# Redesigning a minibinder for a DUF4286 domain-containing protein

The target is a DUF4286 domain-containing protein from Cytophagales.

Target sequence: MILYNVTVAIEKTVEEDWKVWMRDIHIPEVMATGAFVEHKFFRVMKEEEESSSYSIQYFAENHSKLQTYLGQHAPGLQQKAGDAFPGKFAAFRTLLQEVE

Starting binder: DDDDDDDEASLSLPVKVYDEDGNLVVSQVIKAEGVKKNKVLYIEIDVGGKIEPVRVDANGNNSATIRLKEKVSKSVLEDFADQLKDFLKLMLTQ

The two are predicted to dock like this:
Amino acid sequence: MILYNVTVAIEKTVEEDWKVWMRDIHIPEVMATGAFVEHKFFRVMKEEEESSSYSIQYFAENHSKLQTYLGQHAPGLQQKAGDAFPGKFAAFRTLLQEVE
Amino acid sequence: DDDDDDDEASLSLPVKVYDEDGNLVVSQVIKAEGVKKNKVLYIEIDVGGKIEPVRVDANGNNSATIRLKEKVSKSVLEDFADQLKDFLKLMLTQ
């Protein structure tokens, strides 16, 4: 199992709109690609004045499905996020392999 | 037996973010101690939809430079940098 983890810092002024968009639009579109079998959506338990941080975890069964997502789907989906919330977030993405 | 503690090293990663006018709006140095030798980590940084791949190498000089095309609030960028710092410390010291 491969974990595709996305950590997002989002402005509090748009956080509630962003959470709704993530749950109702973006995460469903990511899952609809067929690359991932599961997802989880967490808020980071840290208090900041103007920002909140989240972890969105997508679980892929193998490298082939993940590489197809990264090559064919990720650029368009990431562009949609940038268009929907321009200048409102910063994120980093990392790959983790499950330890057997 | 172990020769010494040089299996572990100190990592320094300067992170700089420039706004659309070329002004430096964030400058932080992420430090981690006890980083395992020869560890290399690949990260994708996305600030407001501008994506920059970053390679972090425990044995080499590192830097992450992001050039924005749109404004991002300073508080978001500072929170992002803190989260990245905590992640790098976790991943590189384990």

Every structure and binding change described here is a computational prediction, not an experimental observation.

## S75A/Q83R

The S75A/Q83R variant probably binds more strongly, and it becomes the parent. Both positions lie in the binder's helix. A75 still rests against target E50 but loses serine's hydrogen bond. R83 keeps glutamine's contacts with target T7 and S53 and extends to V44 and K46. That reach may outweigh the like charge of target K46, which also loses its salt bridge to binder D82, but either substitution could be responsible.

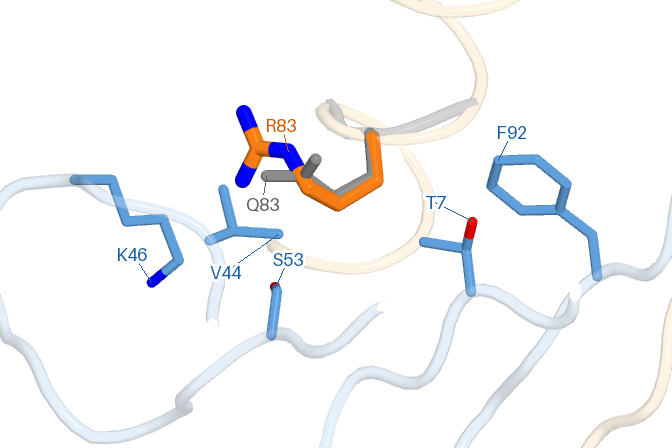
Q83R, with the old side chain in gray, the new one in orange, and target T7, V44, K46, S53 and F92 in blue. Only one of the repeated predictions is pictured each time, with dashes for its possible hydrogen bonds; some don't hold up in repeat predictions, and the text doesn't count them.

## E44P/A75G

Against the parent, E44P/A75G likely loses heavily on binding, and no reliable complex emerges. E44, in the binder's third strand, holds target R93 through a backbone hydrogen bond and a salt bridge. Proline lacks both the backbone NH and the charge, while glycine may loosen the helix beside target E50.

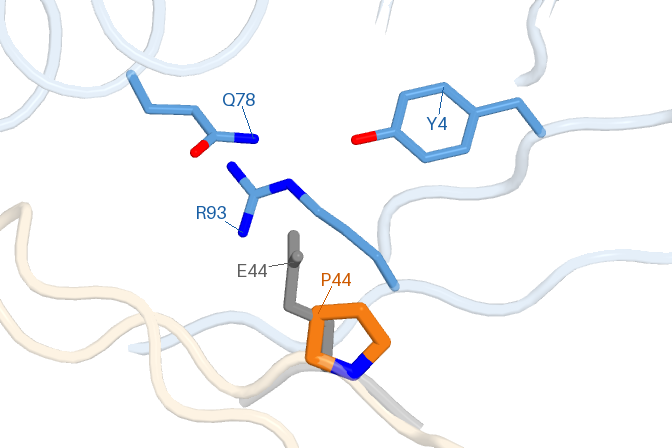
E44P with target Y4, Q78 and R93.

## E44Q/I51M/V72T/L84I

Following these substitutions, the binder is predicted to bind far more weakly. The original residues touch target R93, Q78, G87 and F92, respectively. Glutamine removes the charge facing R93, but the binder's placement is too uncertain to trace the loss to one site.

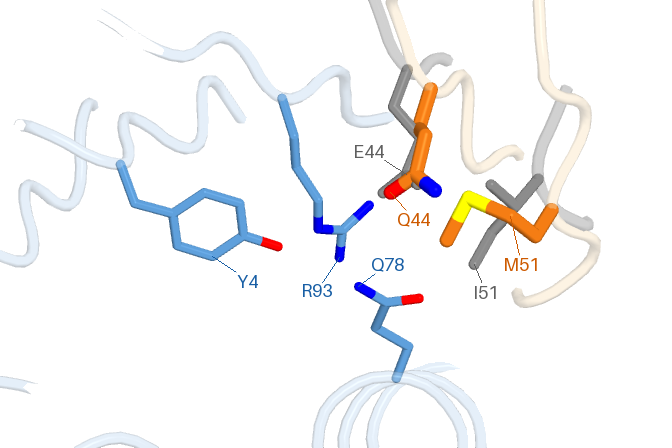
E44Q and I51M with target Y4, Q78 and R93.

## S73N/R83T

For S73N/R83T, the predicted verdict is a loss. Loop residue N73 keeps a hydrogen bond to target E11 and adds a backbone bond to G87. T83 hydrogen-bonds to target K46 and S53 but gives up arginine's broad packing, and binder V76 slips off target A90. The new bonds apparently do not repay the lost packing.

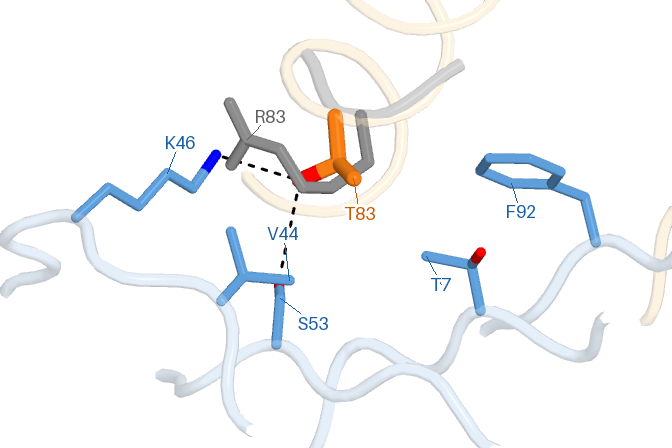
R83T with target T7, V44, K46 and S53.

## E44P/L84M

Under E44P/L84M, computed affinity goes down. M84 meets target F92 as leucine did, but P44 only grazes R93, and the binder shifts. Binder D46 switches its backbone hydrogen bond from target A91 to R93, and binder I43 leaves target T94. Proline may be upsetting the strand pairing.

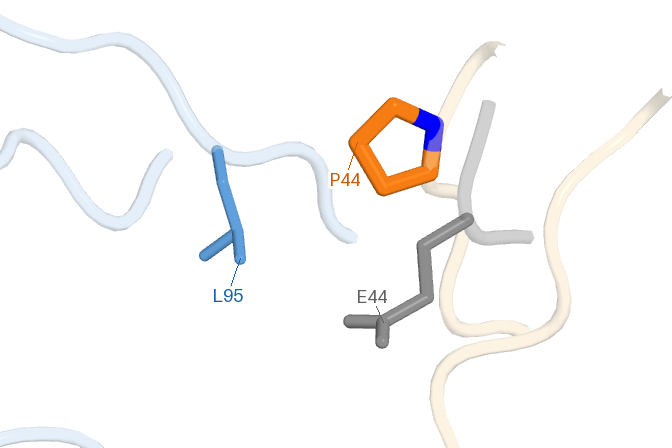
E44P near target L95, with the old binder overlaid on the new pose.

## I45L/I51K/E78D/D79N

This set leaves the modelled complex about as stable as before, so the parent stays. In the helix, N79 loses aspartate's salt bridge to target K46 but retains its hydrogen bonds to S51 and S53, while binder R83 gains a salt bridge to target E48. K51 trades packing on target Q78 for a hydrogen bond. Position 45 remains peripheral and 78 makes no lasting contact. The changes may be individually mild, or may cancel.

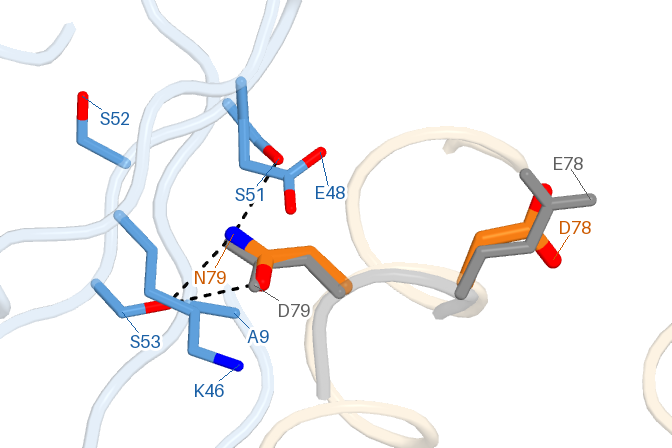
D79N and E78D with target A9, K46, E48, S51 and S53.

## E44Y/D79S

The E44Y/D79S variant probably binds much less strongly, and its position on the target is unresolved. It removes the carboxylates that pair with target R93 and K46. Serine may also be too short to bridge target S51 and S53 as aspartate and asparagine do.

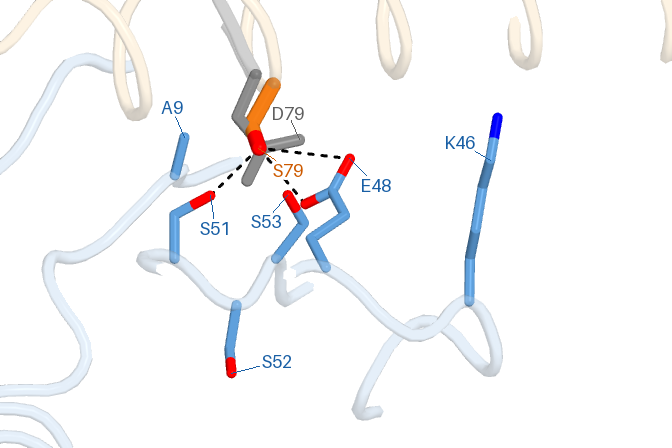
D79S with target A9, K46, S51 and S53.

## Y42D/G49Q/E70K/F87H

Against the parent, this design likely wins on binding, and all four substitutions carry forward. In the helix, H87 preserves phenylalanine's packing against target F92 and T94, and its polar ring adds a hydrogen bond to T94. Strand residue D42 only brushes the target, and loop residues Q49 and K70 make no steady contact.

Elsewhere, binder S73 gains a backbone bond to target G87 and binder V76 reaches target I10 and K88, while binder E44, D46 and V47 lose some packing. Histidine offers the most direct explanation, but it is not tested alone.

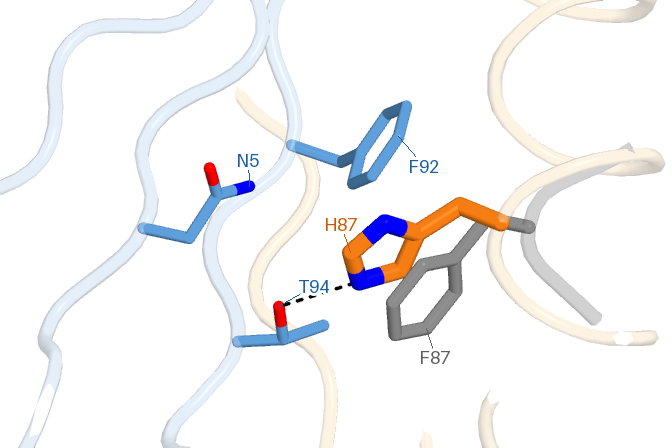
F87H with target N5, F92 and T94.

## V76I/R83Q

Following V76I/R83Q, the binder is expected to bind far more weakly. Helix residue V76 nestles among target A9, I10, E11, K88, F89 and A90. The larger isoleucine loses A9 and K88 and picks up S51, hinting at a snug site. Q83 also loses target V44, and binder S73 loses contacts with target E11 and G87.

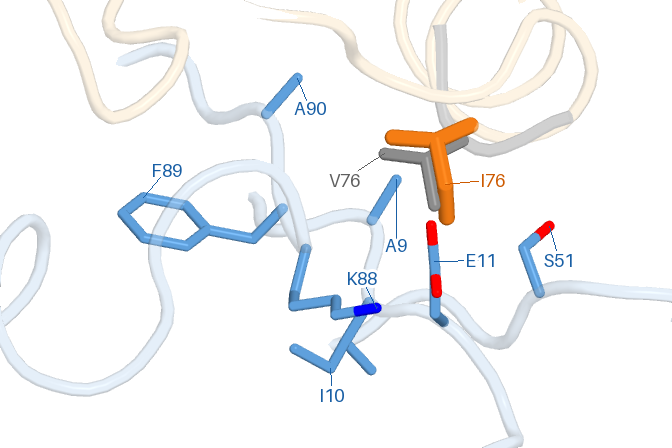
V76I with target A9, I10, E11, S51, K88, F89 and A90.

## I45Y/R83H

The computed verdict on I45Y/R83H is a large loss, with no dependable structure. Strand residue I45 scarcely reaches target A91 and F92, so tyrosine might crowd the interface or disturb the binder's own fold. Histidine lacks the length that probably lets arginine reach target V44.

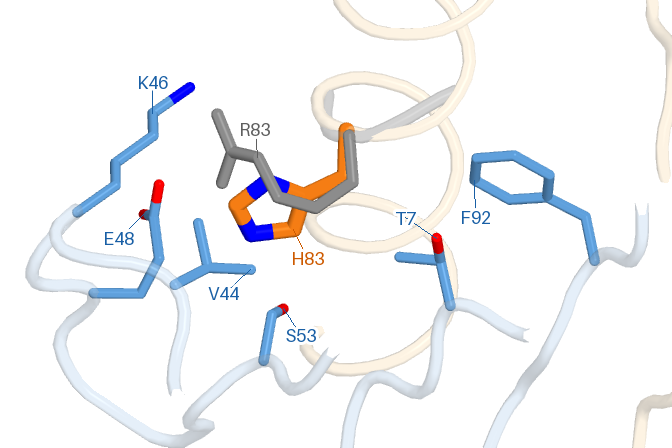
R83H with target V44, K46, E48 and S53.

## I51T/A75M

Under I51T/A75M, predicted affinity drops sharply. Loop residue T51 hydrogen-bonds to target Q78 instead of packing against it, and M75 lies against target E50 as alanine did. Binder V76 and R83 lose target I10 and V44, respectively. These modest changes do not readily explain so large a drop.

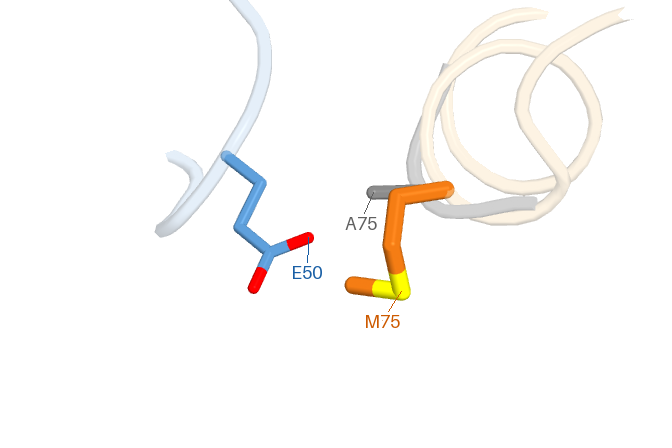
A75M with target E50.

## R83Q/H87F

R83Q/H87F is predicted to destabilize the complex. Both helix positions revert to their starting residues. Q83 touches target T7 and S53 but no longer V44, and F87 keeps its packing but cannot hydrogen-bond to target T94. This supports the R83/H87 pair without showing which matters more.

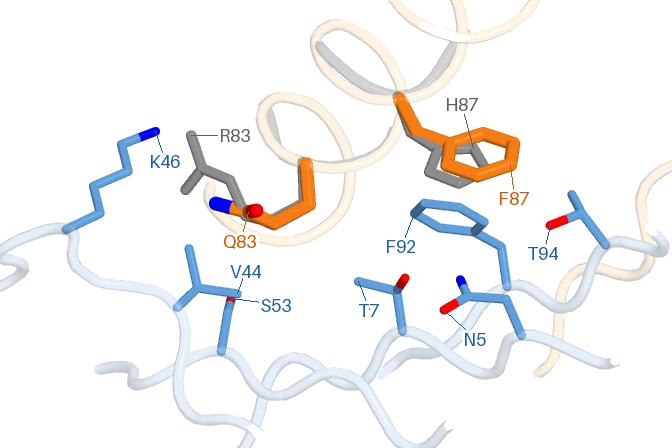
R83Q and H87F with target T7, V44, S53, F92 and T94.

## I45V/G48A

The I45V/G48A variant probably binds far less strongly. Before and after, position 45 only skims target A91 and F92, and loop position 48 skims F89. Binder S73 and V76 lose some contacts while V47 and Q49 gain others, leaving no clear explanation. The loop may need glycine's flexibility, or the strand may pack less well with valine.

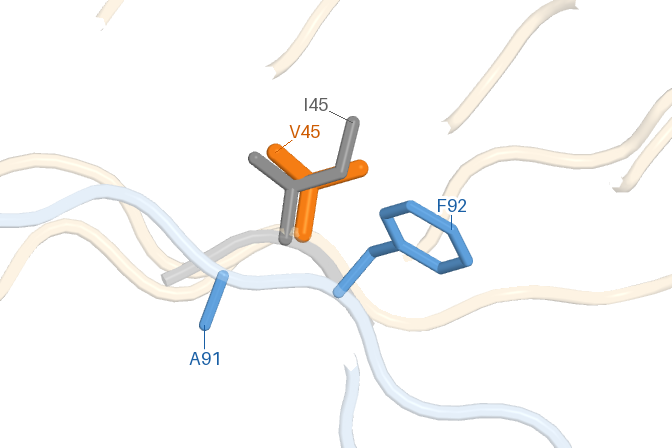
I45V with target A91 and F92.

## I43V/E44N/V72D/F80H

Against the parent, this design likely loses badly on binding, and it cannot be placed with confidence. Helix residue F80 covers target A90, A91 and F92, a nonpolar patch that may suit histidine poorly. The other substitutions alter residues touching target T94, R93 and G87, so the cause remains open.

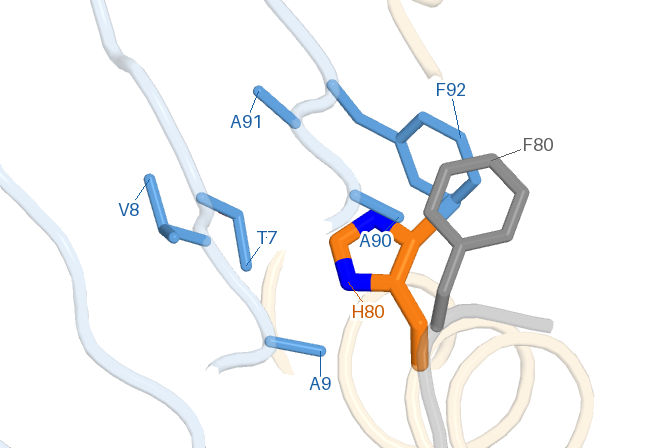
F80H with target A90, A91 and F92.

## I43S/V47I/I51H/L84Y

Following these substitutions, modelled binding is far weaker, with no trustworthy bound arrangement. Binder I43, I51 and L84 present nonpolar side chains to target T94, Q78 and F92, and all become more polar and change shape. V47I adds bulk near target F89 and A90. Disrupted packing is a plausible cause.

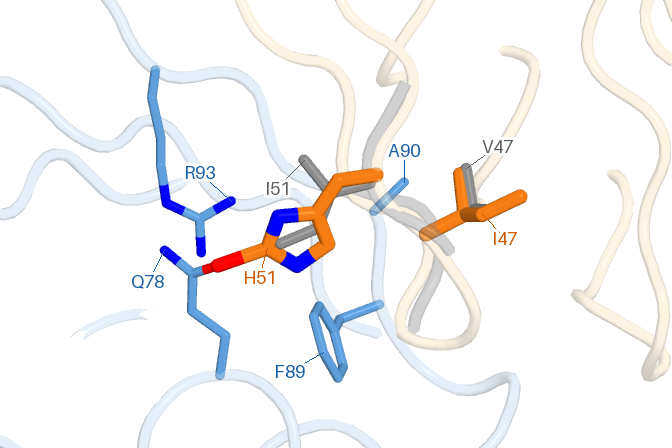
I51H and V47I with target Q78, F89, A90 and R93.

## L77R/H87F

For L77R/H87F, the predicted verdict is a large loss, and the geometry is uncertain. H87F removes the ring's hydrogen bond to target T94, yet earlier designs with F87 form well-defined complexes. Suspicion therefore falls on L77R. The leucine hardly touches target A90, but it may help hold the binder's helix in place.

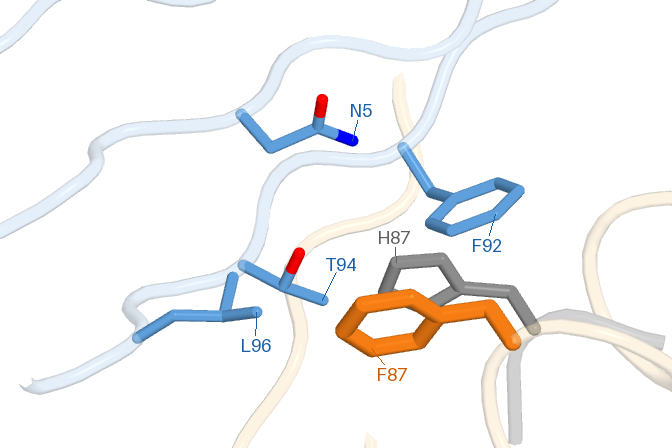
H87F with target N5, F92, T94 and L96.

## K71R/V72T/D82S/R83F

Under this set, expected affinity falls steeply, and no convincing pose is found. Loop positions 71 and 72 sit by target G87. D82S removes a negative charge near target E48, which might seem helpful, but R83F puts a rigid nonpolar ring into the same charged neighborhood. Their effects cannot be separated.

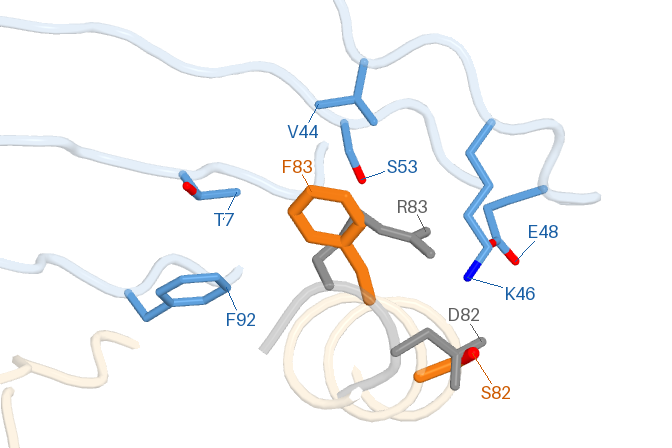
R83F and D82S with target V44, K46, E48 and S53.

## L90A/M91V

L90A/M91V is predicted to stabilize the complex, and both substitutions are kept. Near the helix's end, position 90 makes no steady target contact either way. M91 lies against target T94 and L96, whereas V91 only grazes L96. Binder R83 regains target T7, but binder S73 loses its backbone bond to target G87, and binder V76 loses target I10 and K88. The contacts do not explain the gain well, though smaller side chains may let the helix settle more comfortably.

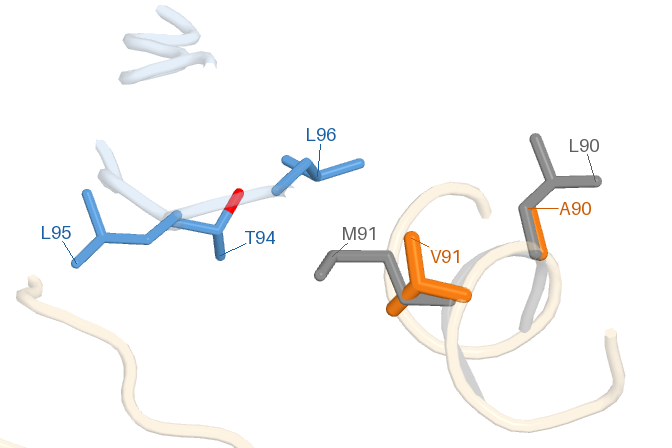
M91V and L90A with target T94, L95 and L96.

## Y42D/G49Q/E70K/S75A/Q83R/F87H/L90A/M91V

The best design carries these eight substitutions. It is predicted to bind far better than the starting binder, with a confidently modelled interface.

Final binder: DDDDDDDEASLSLPVKVYDEDGNLVVSQVIKAEGVKKNKVLDIEIDVGQKIEPVRVDANGNNSATIRLKKKVSKAVLEDFADRLKDHLKAVLTQ

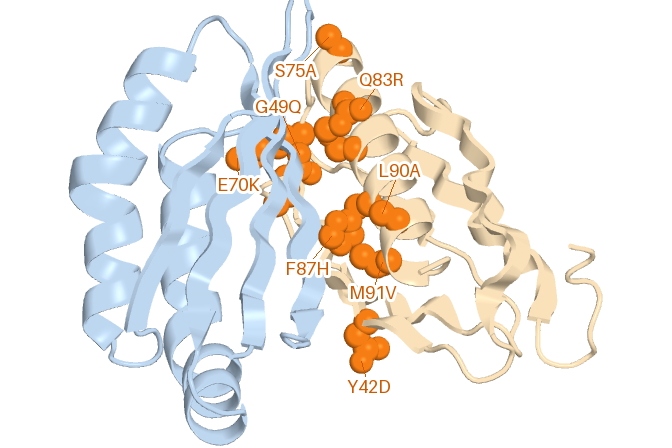
The final complex, with the target in pale blue, the binder in pale orange, and side chains that differ from the start as orange spheres.

## What this target wants from a binder

The predictions favor a binder strand paired with target A91 and R93, alongside a helix lying across the target's sheet. Every design changes several residues, so preferences at single positions are inferences.

On the strand, they favor acidic E44 and D46, which combine backbone hydrogen bonds with salt bridges to target R93. Nonpolar I43 and loop residues I51 and V72 add packing against target T94, Q78 and G87.

On the helix, they favor compact V76 against target A9, E11, F89 and A90, with hydrophobic F80 and L84 covering target A90 to F92. Position 79 suits a hydrogen-bonding partner for target S51 and S53, either aspartate or apparently asparagine. Position 83 suits a long, positive arginine that reaches target V44 and can pair with E48. Position 87 suits histidine, which both packs and hydrogen-bonds to target T94. Small side chains do well at 75, 90 and 91.

The predictions argue against replacing binder E44 or R83, since every design that does so fares worse. They also suggest caution with added bulk at 48, 75 or 76, and with polar groups at 43, 77, 80 or 84. A new hydrogen bond looks most useful when the existing packing survives with it.